# Mutating a minibinder against dynein light chain

The target is rodent dynein light chain.

Target sequence: MCDQKTVIKNADMSEEMQKDSVECTTQALEKYNIEKDIVAHIKKAFHKKYKPTWHCIVGRNFGSYVTHETKHFIYFFLGQVAILLFKSG

Starting minibinder: QPYLYYQDDYVYPGEDIYKKLSESEMEKINEIALKELGLSDNVIVVIYVDKNGNIEAMAIYKENGRYVQVDFLVKRDGKNFTLEPLGKYLRKQ

A model of the two together, with the target as the first chain:
């Protein structure tokens, strides 16, 4: 439950949004085993709380180079799972 | 040729990219992707190993107010890389 390490690699969002990103991802990983369902959970949570539209990429051990995204995004690891979450608009 | 179909979300089942590429190599791939697209900033580049063991890059950026995604096959060519476009998608809103 609390045995996953969180490493925030890069972020451009409020501390509250960063916390919510980690929390909803933790909940998704506890509930779902399939990455598609994990992504759907995270997107649904963010669309409800912060309004549409959000994009989410979830995978194991992918690399990311985020080169000048100017708005709300976060790239982080929770254990061996990498998450990139960013807002359209 | 532009592809007009929606990409919802992307999931990587593949091998650890850091076993295949150094950080400096990933920076080179990012620079090449920007050059191929004619872009200088505001691009997200994700580099990963696909299910077939190939190295791919996806470039995500805004075009006409909407996020699009261009996928590339990454091939090593000596100490350089070539990126072959695989497709272009409108990302689901």
């Amino acid at each position: 439950m609390c045995d996953q390490k969180t490493v925030i690699k890069n972020a451009d969002m409020s501390e509250e949004m960063q916390k919510d990103s980690v929390e909803c991802t933790t909940q998704a990983l506890e509930k779902y085993n399939i990455e598609k369902d994990i992504v759907a959970h995270i997107k649904k949570a963010f669309h409800k709380k912060y309004k549409p539209t959000w994009h989410c990429i979830v995978g194991r051990n992918f690399g990311s180079y985020v080169t000048h995204e100017t708005k709300h995004f976060i790239y982080f690891f929770l254990g061996q799972v990498a998450i990139l979450l960013f807002k359209s608009g | 040729q532009p592809y007009l179909y929606y990409q919802d979300d992307y999931v990587y089942p593949g091998e650890d990219i850091y076993k295949k590429l150094s950080e400096s190599e990933m920076e080179k791939i990012n620079e090449i992707a920007l050059k191929e697209l004619g872009l200088s900033d505001n691009v997200i580049v994700v580099i990963y190993v696909d299910k077939n063991g190939n190295i791919e890059a996806m470039a995500i950026y805004k075009e006409n107010g909407r996020y699009v995604q261009v996928d590339f096959l990454v091939k090593r060519d000596g100490k350089n890389f070539t990126l072959e476009p695989l497709g272009k998608y409108l990302r689901k809103q």

Every structure here is a model, and every verdict on binding is a computed prediction rather than a measurement.

## I47F

What happens when an aromatic ring replaces the binder's isoleucine 47?

Prediction: I47F ranks better and becomes the parent sequence. This strand residue keeps its backbone hydrogen bond with target G63. The gains appear elsewhere: binder D9 and G14 hydrogen bond to target V58 and N61, and binder E23 forms a salt bridge with target K9. The ring may help indirectly, by changing how the binder settles.

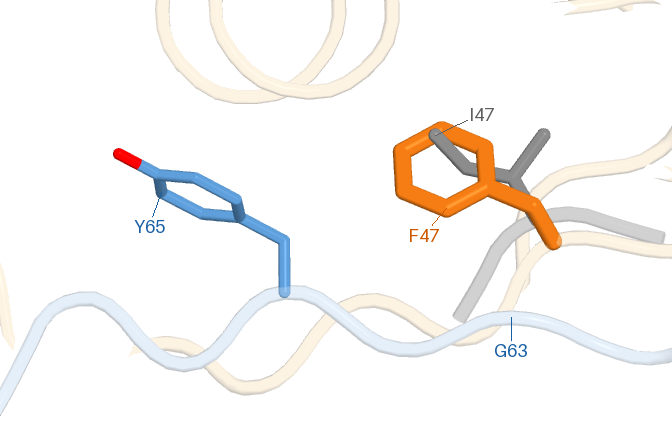
I47F near target G63 and Y65, with the old side chain in gray, the new one in orange and target residues in blue. Here and below, any dashes link polar atoms that lie close in one sampled model; only those that persist from model to model count as bonds in the text.

## E15G/Y18F/N42G

How does the binder respond to two loop glycines and the loss of a tyrosine hydroxyl?

Prediction: The ranking is essentially unchanged, so the parent sequence stays. Binder positions 15 and 42 only graze the target, before and after. F18 extends its contact from target G63 to F62 and F77, but binder G14 and I17 lose their hydrogen bonds to target N61. Gains and losses may cancel.

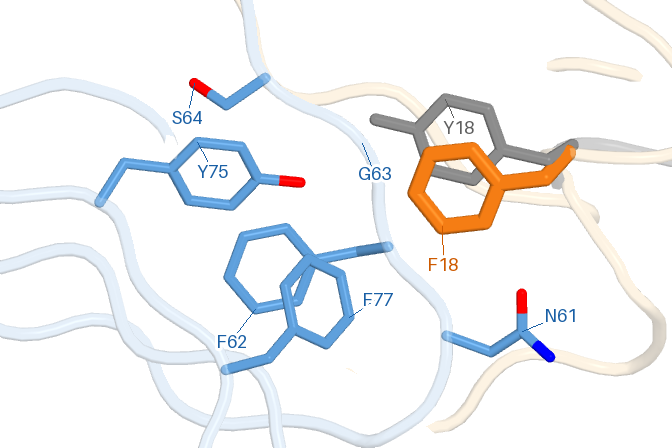
Y18F with target N61, F62, G63, S64, Y75 and F77.

## P2N

Does it matter whether the binder's second residue is proline or asparagine?

Prediction: P2N ranks level with the parent sequence and is set aside. Neither residue holds a lasting contact with the target from this terminal loop. Binder Y48 loses touch with target F62 at no apparent cost.

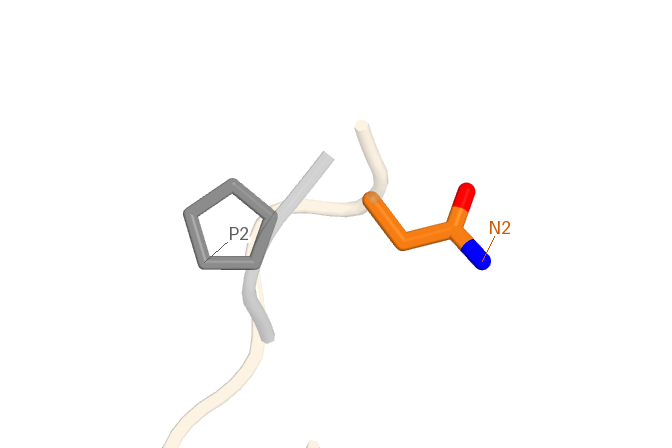
P2N, with the old binder overlaid on the new pose and no target residue near enough to draw.

## P13S

What does a small polar residue do in place of the binder's loop proline 13?

Prediction: The ranking holds steady, and P13S is not kept. The proline only brushes target R60, whereas serine rests against target N61. Binder V11 also reaches target I57, but backbone hydrogen bonds from binder G14 to target N61 and from binder V43 to target T67 disappear, suggesting an even trade.

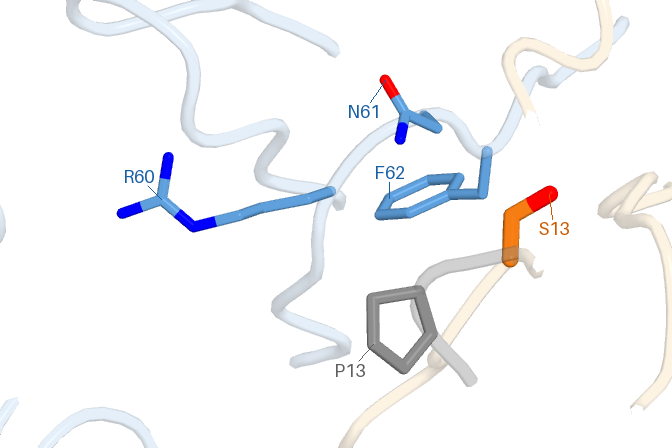
P13S beside target R60, N61 and F62, with the old binder overlaid on the new pose.

## E27D/F47Y/I60T

What follows from a shorter acid in the binder's helix and new hydroxyls on two strands?

Prediction: This variant ranks worse and is dropped. Binder E27 lies against target Y65, a contact the shorter aspartate cannot hold. Y47 keeps its backbone bond to target G63 and adds contact with G63, S64 and Y65, while T60 still meets target F86. The salt bridge to target K9 and binder V45's hydrogen bond to target S64 also vanish. No single mutation can be blamed.

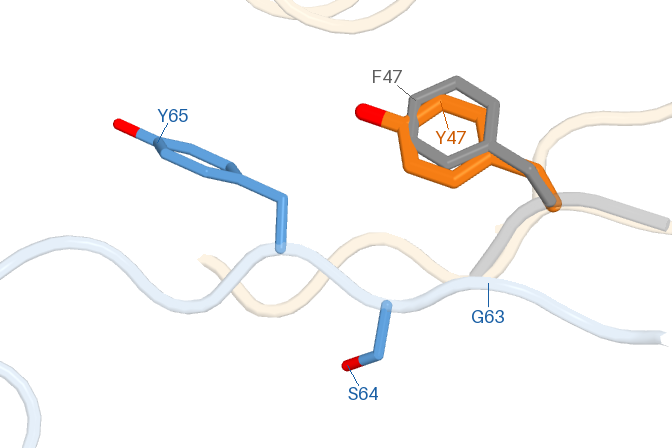
F47Y alongside target G63, S64 and Y65.

## D16N

Does the charge on binder loop residue 16 matter?

Prediction: D16N ranks neither better nor worse, and the parent sequence stands. Asparagine leans on target N61 just as aspartate does. The two have similar shapes, so this contact seems not to need the charge.

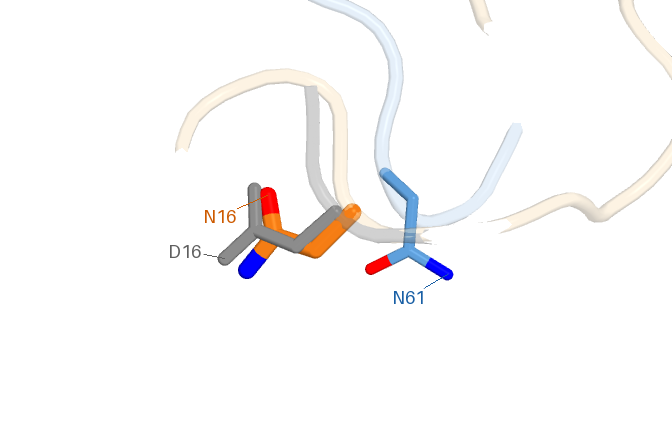
D16N next to target N61.

## V43I

What does an extra methylene do at binder loop position 43?

Prediction: The ranking hardly moves, so valine stays. Both residues hydrogen bond to target T67 through their backbone, which a side-chain swap can leave intact. Isoleucine adds some packing against that threonine, while binder D16 slips away from target N61.

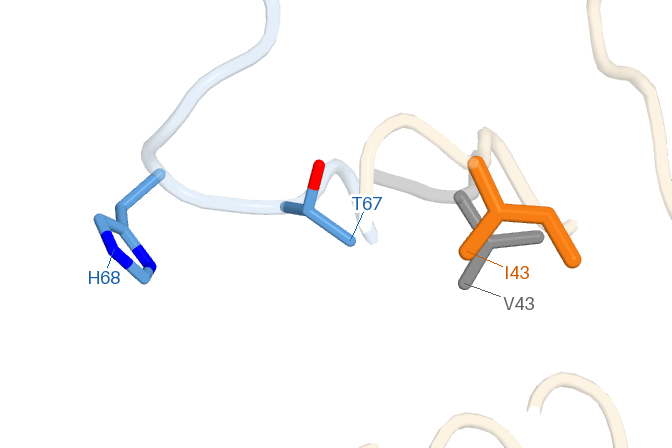
V43I near target T67 and H68.

## P2N/P13V/D41E

How does the binder fare with two prolines replaced and a loop acid lengthened?

Prediction: It ranks far better, and all three mutations enter the parent sequence. Locally, little changes. Binder N2 skims target R60 and N61, V13 settles against target N61, and E41 is as peripheral to target T67 and H68 as the aspartate was.

The larger change is in the binder's first strand, where L4 now meets target I57 and F62, and Y5 meets target E35. Binder D9, Y10 and V11 give up contacts with target V58, E35 and F62, respectively. Removing the prolines may let this segment lie more favorably. P2N alone made no difference earlier, and the credit cannot be assigned to one mutation.

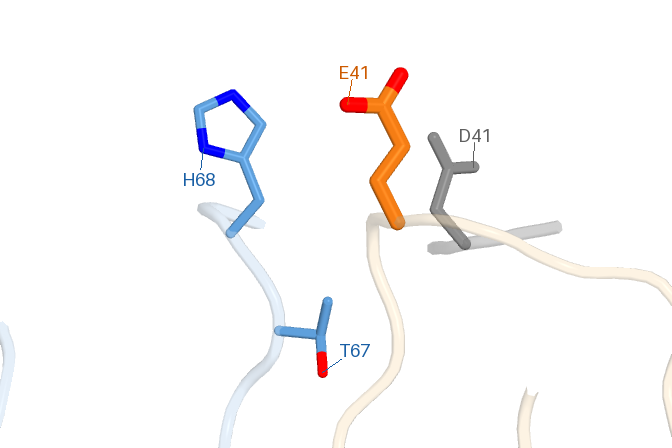
D41E near target T67 and H68.

## I17N

Can a polar amide stand in for the binder's loop isoleucine 17?

Prediction: I17N ranks far worse and is discarded. Isoleucine sits against target F62 while its backbone hydrogen bonds to target N61. Asparagine keeps neither interaction, and the binder moves on the target, with L4 and Y5 losing their new contacts. A hydrophobic side chain against the F62 ring probably anchors this region.

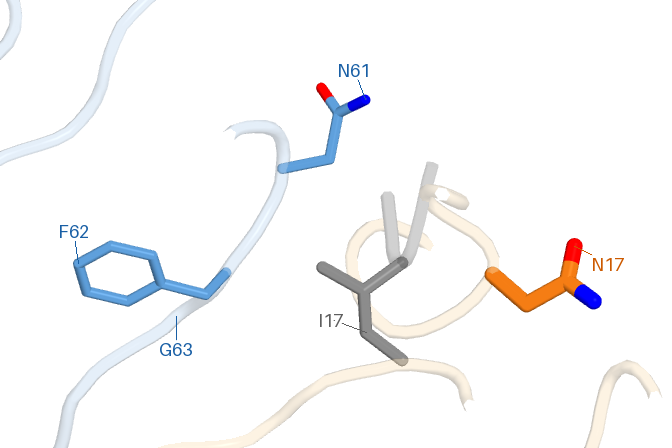
I17N beside target N61, F62 and G63.

## Y6V

What happens when a tyrosine in the binder's first strand shrinks to valine?

Prediction: The variant ranks worse, so Y6 stays. Tyrosine hydrogen bonds to target H55 and spans H55, I57 and F86, whereas valine reaches only I57. Neighboring binder Q7 also loses its contacts with target H55 and C56. The site appears to favor a large ring with a polar tip.

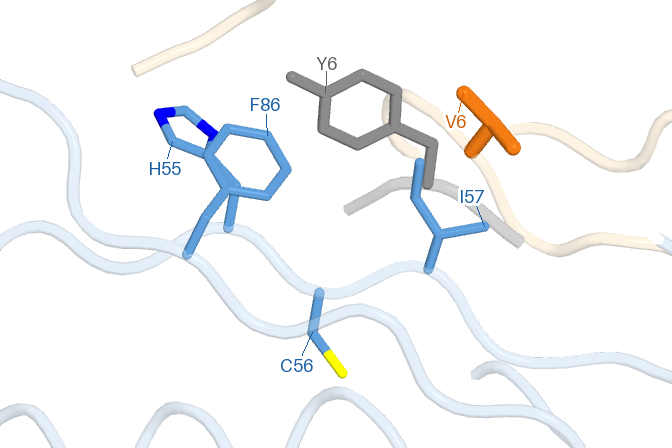
Y6V with target H55, C56, I57 and F86.

## N30A

What is the effect of trimming the binder's helical asparagine 30 to alanine?

Prediction: N30A ranks far better and joins the parent sequence. Alanine keeps the contact with target Y65 but gives up a hydrogen bond to target T67. Farther away, binder N2 meets target R60, and binder Q7 and Y10 hydrogen bond to target H55 and the K36 backbone, although Y6 leaves target F86 and Q7 leaves target C56.

Alanine favors helices more than asparagine does, and its methyl group suits an aromatic neighbor. Either property could outweigh the lost bond.

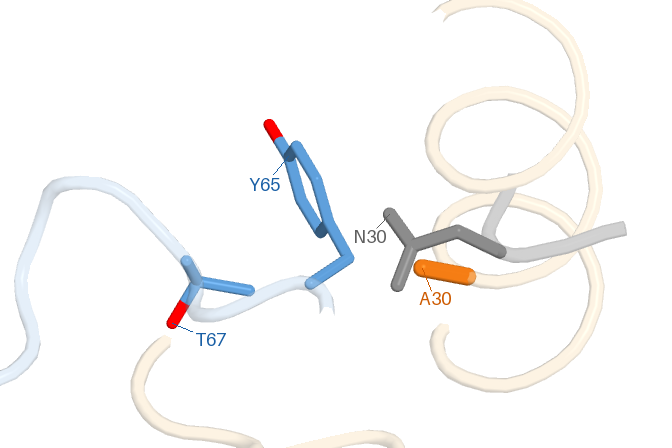
N30A near target Y65 and T67.

## L4K/Y18S/N42D

How do two new charges and a smaller residue at binder position 18 affect the design?

Prediction: The combination ranks far worse and is not carried forward. Lysine abandons binder L4's hydrophobic contact with target I57 and F62. Serine loses binder Y18's contact with target G63 and its hydrogen bond to target Y75. D42 stays against target E69 and T70, but loses the hydrogen bonds to T70 and puts an acid beside an acid. Each mutation could plausibly contribute.

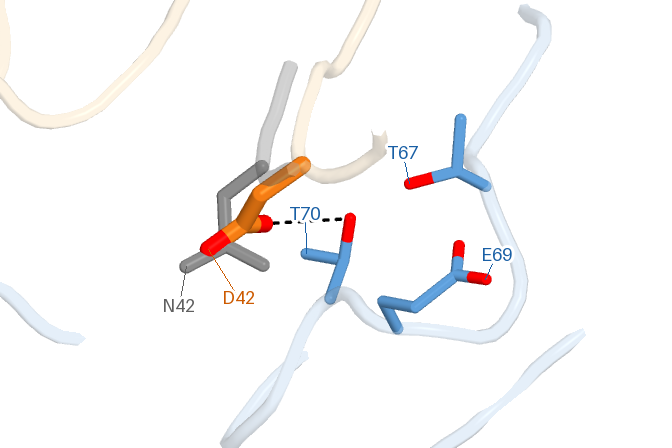
N42D near target T67, E69 and T70.

## Q7L/N42Y/Y67W

What comes of more hydrophobic side chains at three binder positions?

Prediction: This variant ranks far worse, leaving the parent sequence as it is. L7 cannot make glutamine's hydrogen bond to target H55, and Y42 touches target T70 without asparagine's hydrogen bonds. Binder W67, in a strand, still covers target H55, F86 and S88, exchanging a hydrogen bond to the K87 backbone for one to S88. Binder L4 also leaves target I57 and F62. The lost polar contacts may matter, but the mutations' effects are not separated.

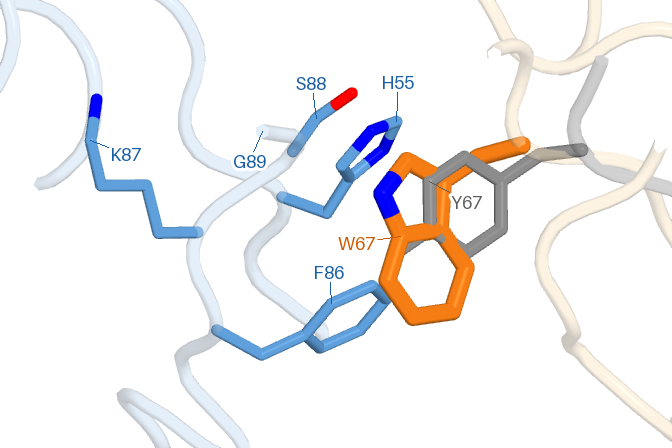
Y67W with target H55, F86, K87, S88 and G89.

## E27L

Does a hydrophobic residue at binder helix position 27 change the picture?

Prediction: E27L ties with the parent sequence and is not adopted. Leucine lies against target Y65 as glutamate does, suggesting that the acid group is dispensable. Binder Q7's hydrogen bond to target H55 disappears without an evident penalty.

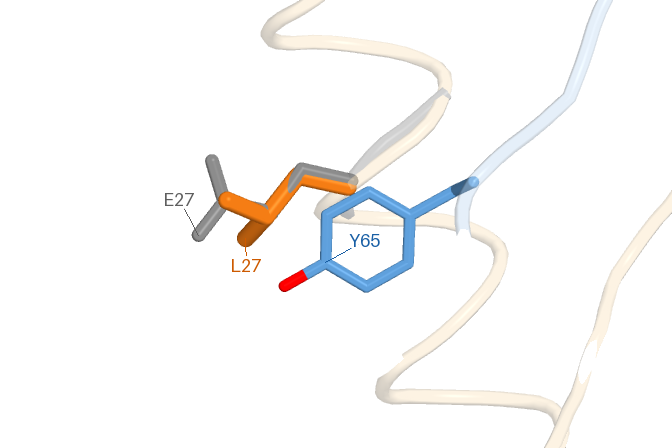
E27L against target Y65.

## E27R

What if the charge at that binder position is reversed?

Prediction: Again the ranking is about the same, and E27 remains. Arginine also rests on target Y65, with minor contact changes around binder residues 41 to 43. Glutamate, leucine and arginine all maintain the Y65 contact, while aspartate did not, so enough nonpolar side-chain surface may matter more than charge.

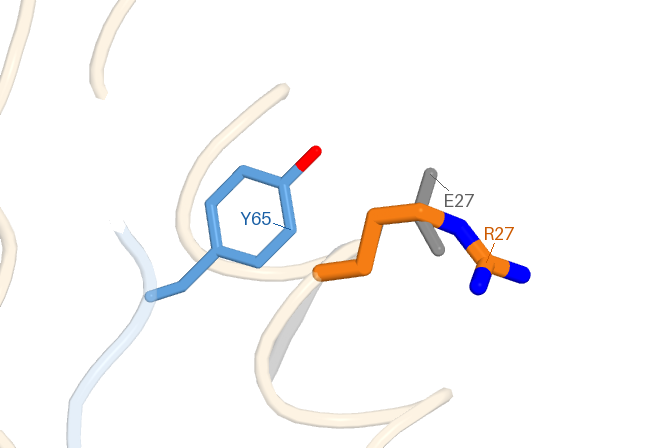
E27R against target Y65.

## Q7N

Can a shorter amide do the job of the binder's loop glutamine 7?

Prediction: Q7N ranks worse and is left out. Glutamine hydrogen bonds to target H55, while asparagine, one methylene shorter, has no stable contact. Binder N42 and V43 also loosen against target T70 and T67. Reach may be the problem, but E27L lost the same H55 bond without falling in rank, so that bond is an incomplete explanation.

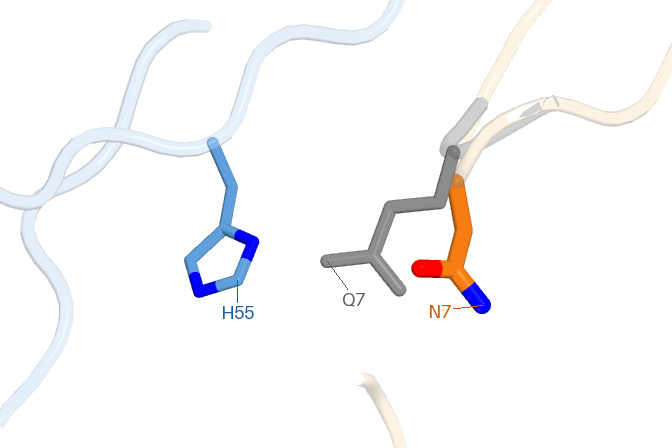
Q7N near target H55.

## What this target wants from a binder

The best design carries P2N/P13V/N30A/D41E/I47F. It ranks far better than the start, and its interface is predicted with confidence.

Final minibinder: QNYLYYQDDYVYVGEDIYKKLSESEMEKIAEIALKELGLSENVIVVFYVDKNGNIEAMAIYKENGRYVQVDFLVKRDGKNFTLEPLGKYLRKQ

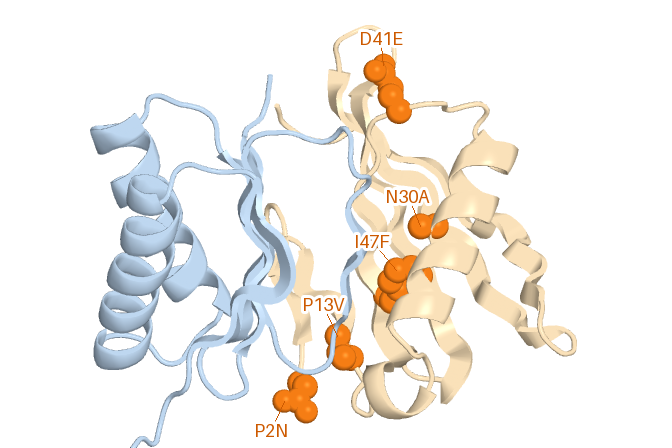
The final complex, with the target in pale blue, the binder in pale orange and side chains that differ from the start as orange spheres.

The predictions favor a binder whose backbone pairs with the target, using binder V43, V45 and F47 against target T67, Y65 and G63, and binder Y5 against target V58. Around that pairing, they favor hydrophobic side chains near target I57 and F62, most clearly binder I17 and probably L4. Phenylalanine is preferred to isoleucine at binder position 47, and alanine to asparagine at position 30, beside target Y65. Binder position 27 meets the same ring and tolerates acidic, basic or hydrophobic residues.

Near target H55, the models favor a large aromatic at binder position 6 and glutamine over asparagine at 7. Binder Y18, N42 and Y67 hydrogen bond to target Y75, T70 and K87, although they were only mutated in combinations. Likewise, N2, V13 and E41 are supported only as a set.

The predictions argue against a polar residue like asparagine at binder position 17 and against shortening Y6 or Q7. More tentatively, they discourage a charge at position 4 and replacements that cost N42 its hydrogen bonds.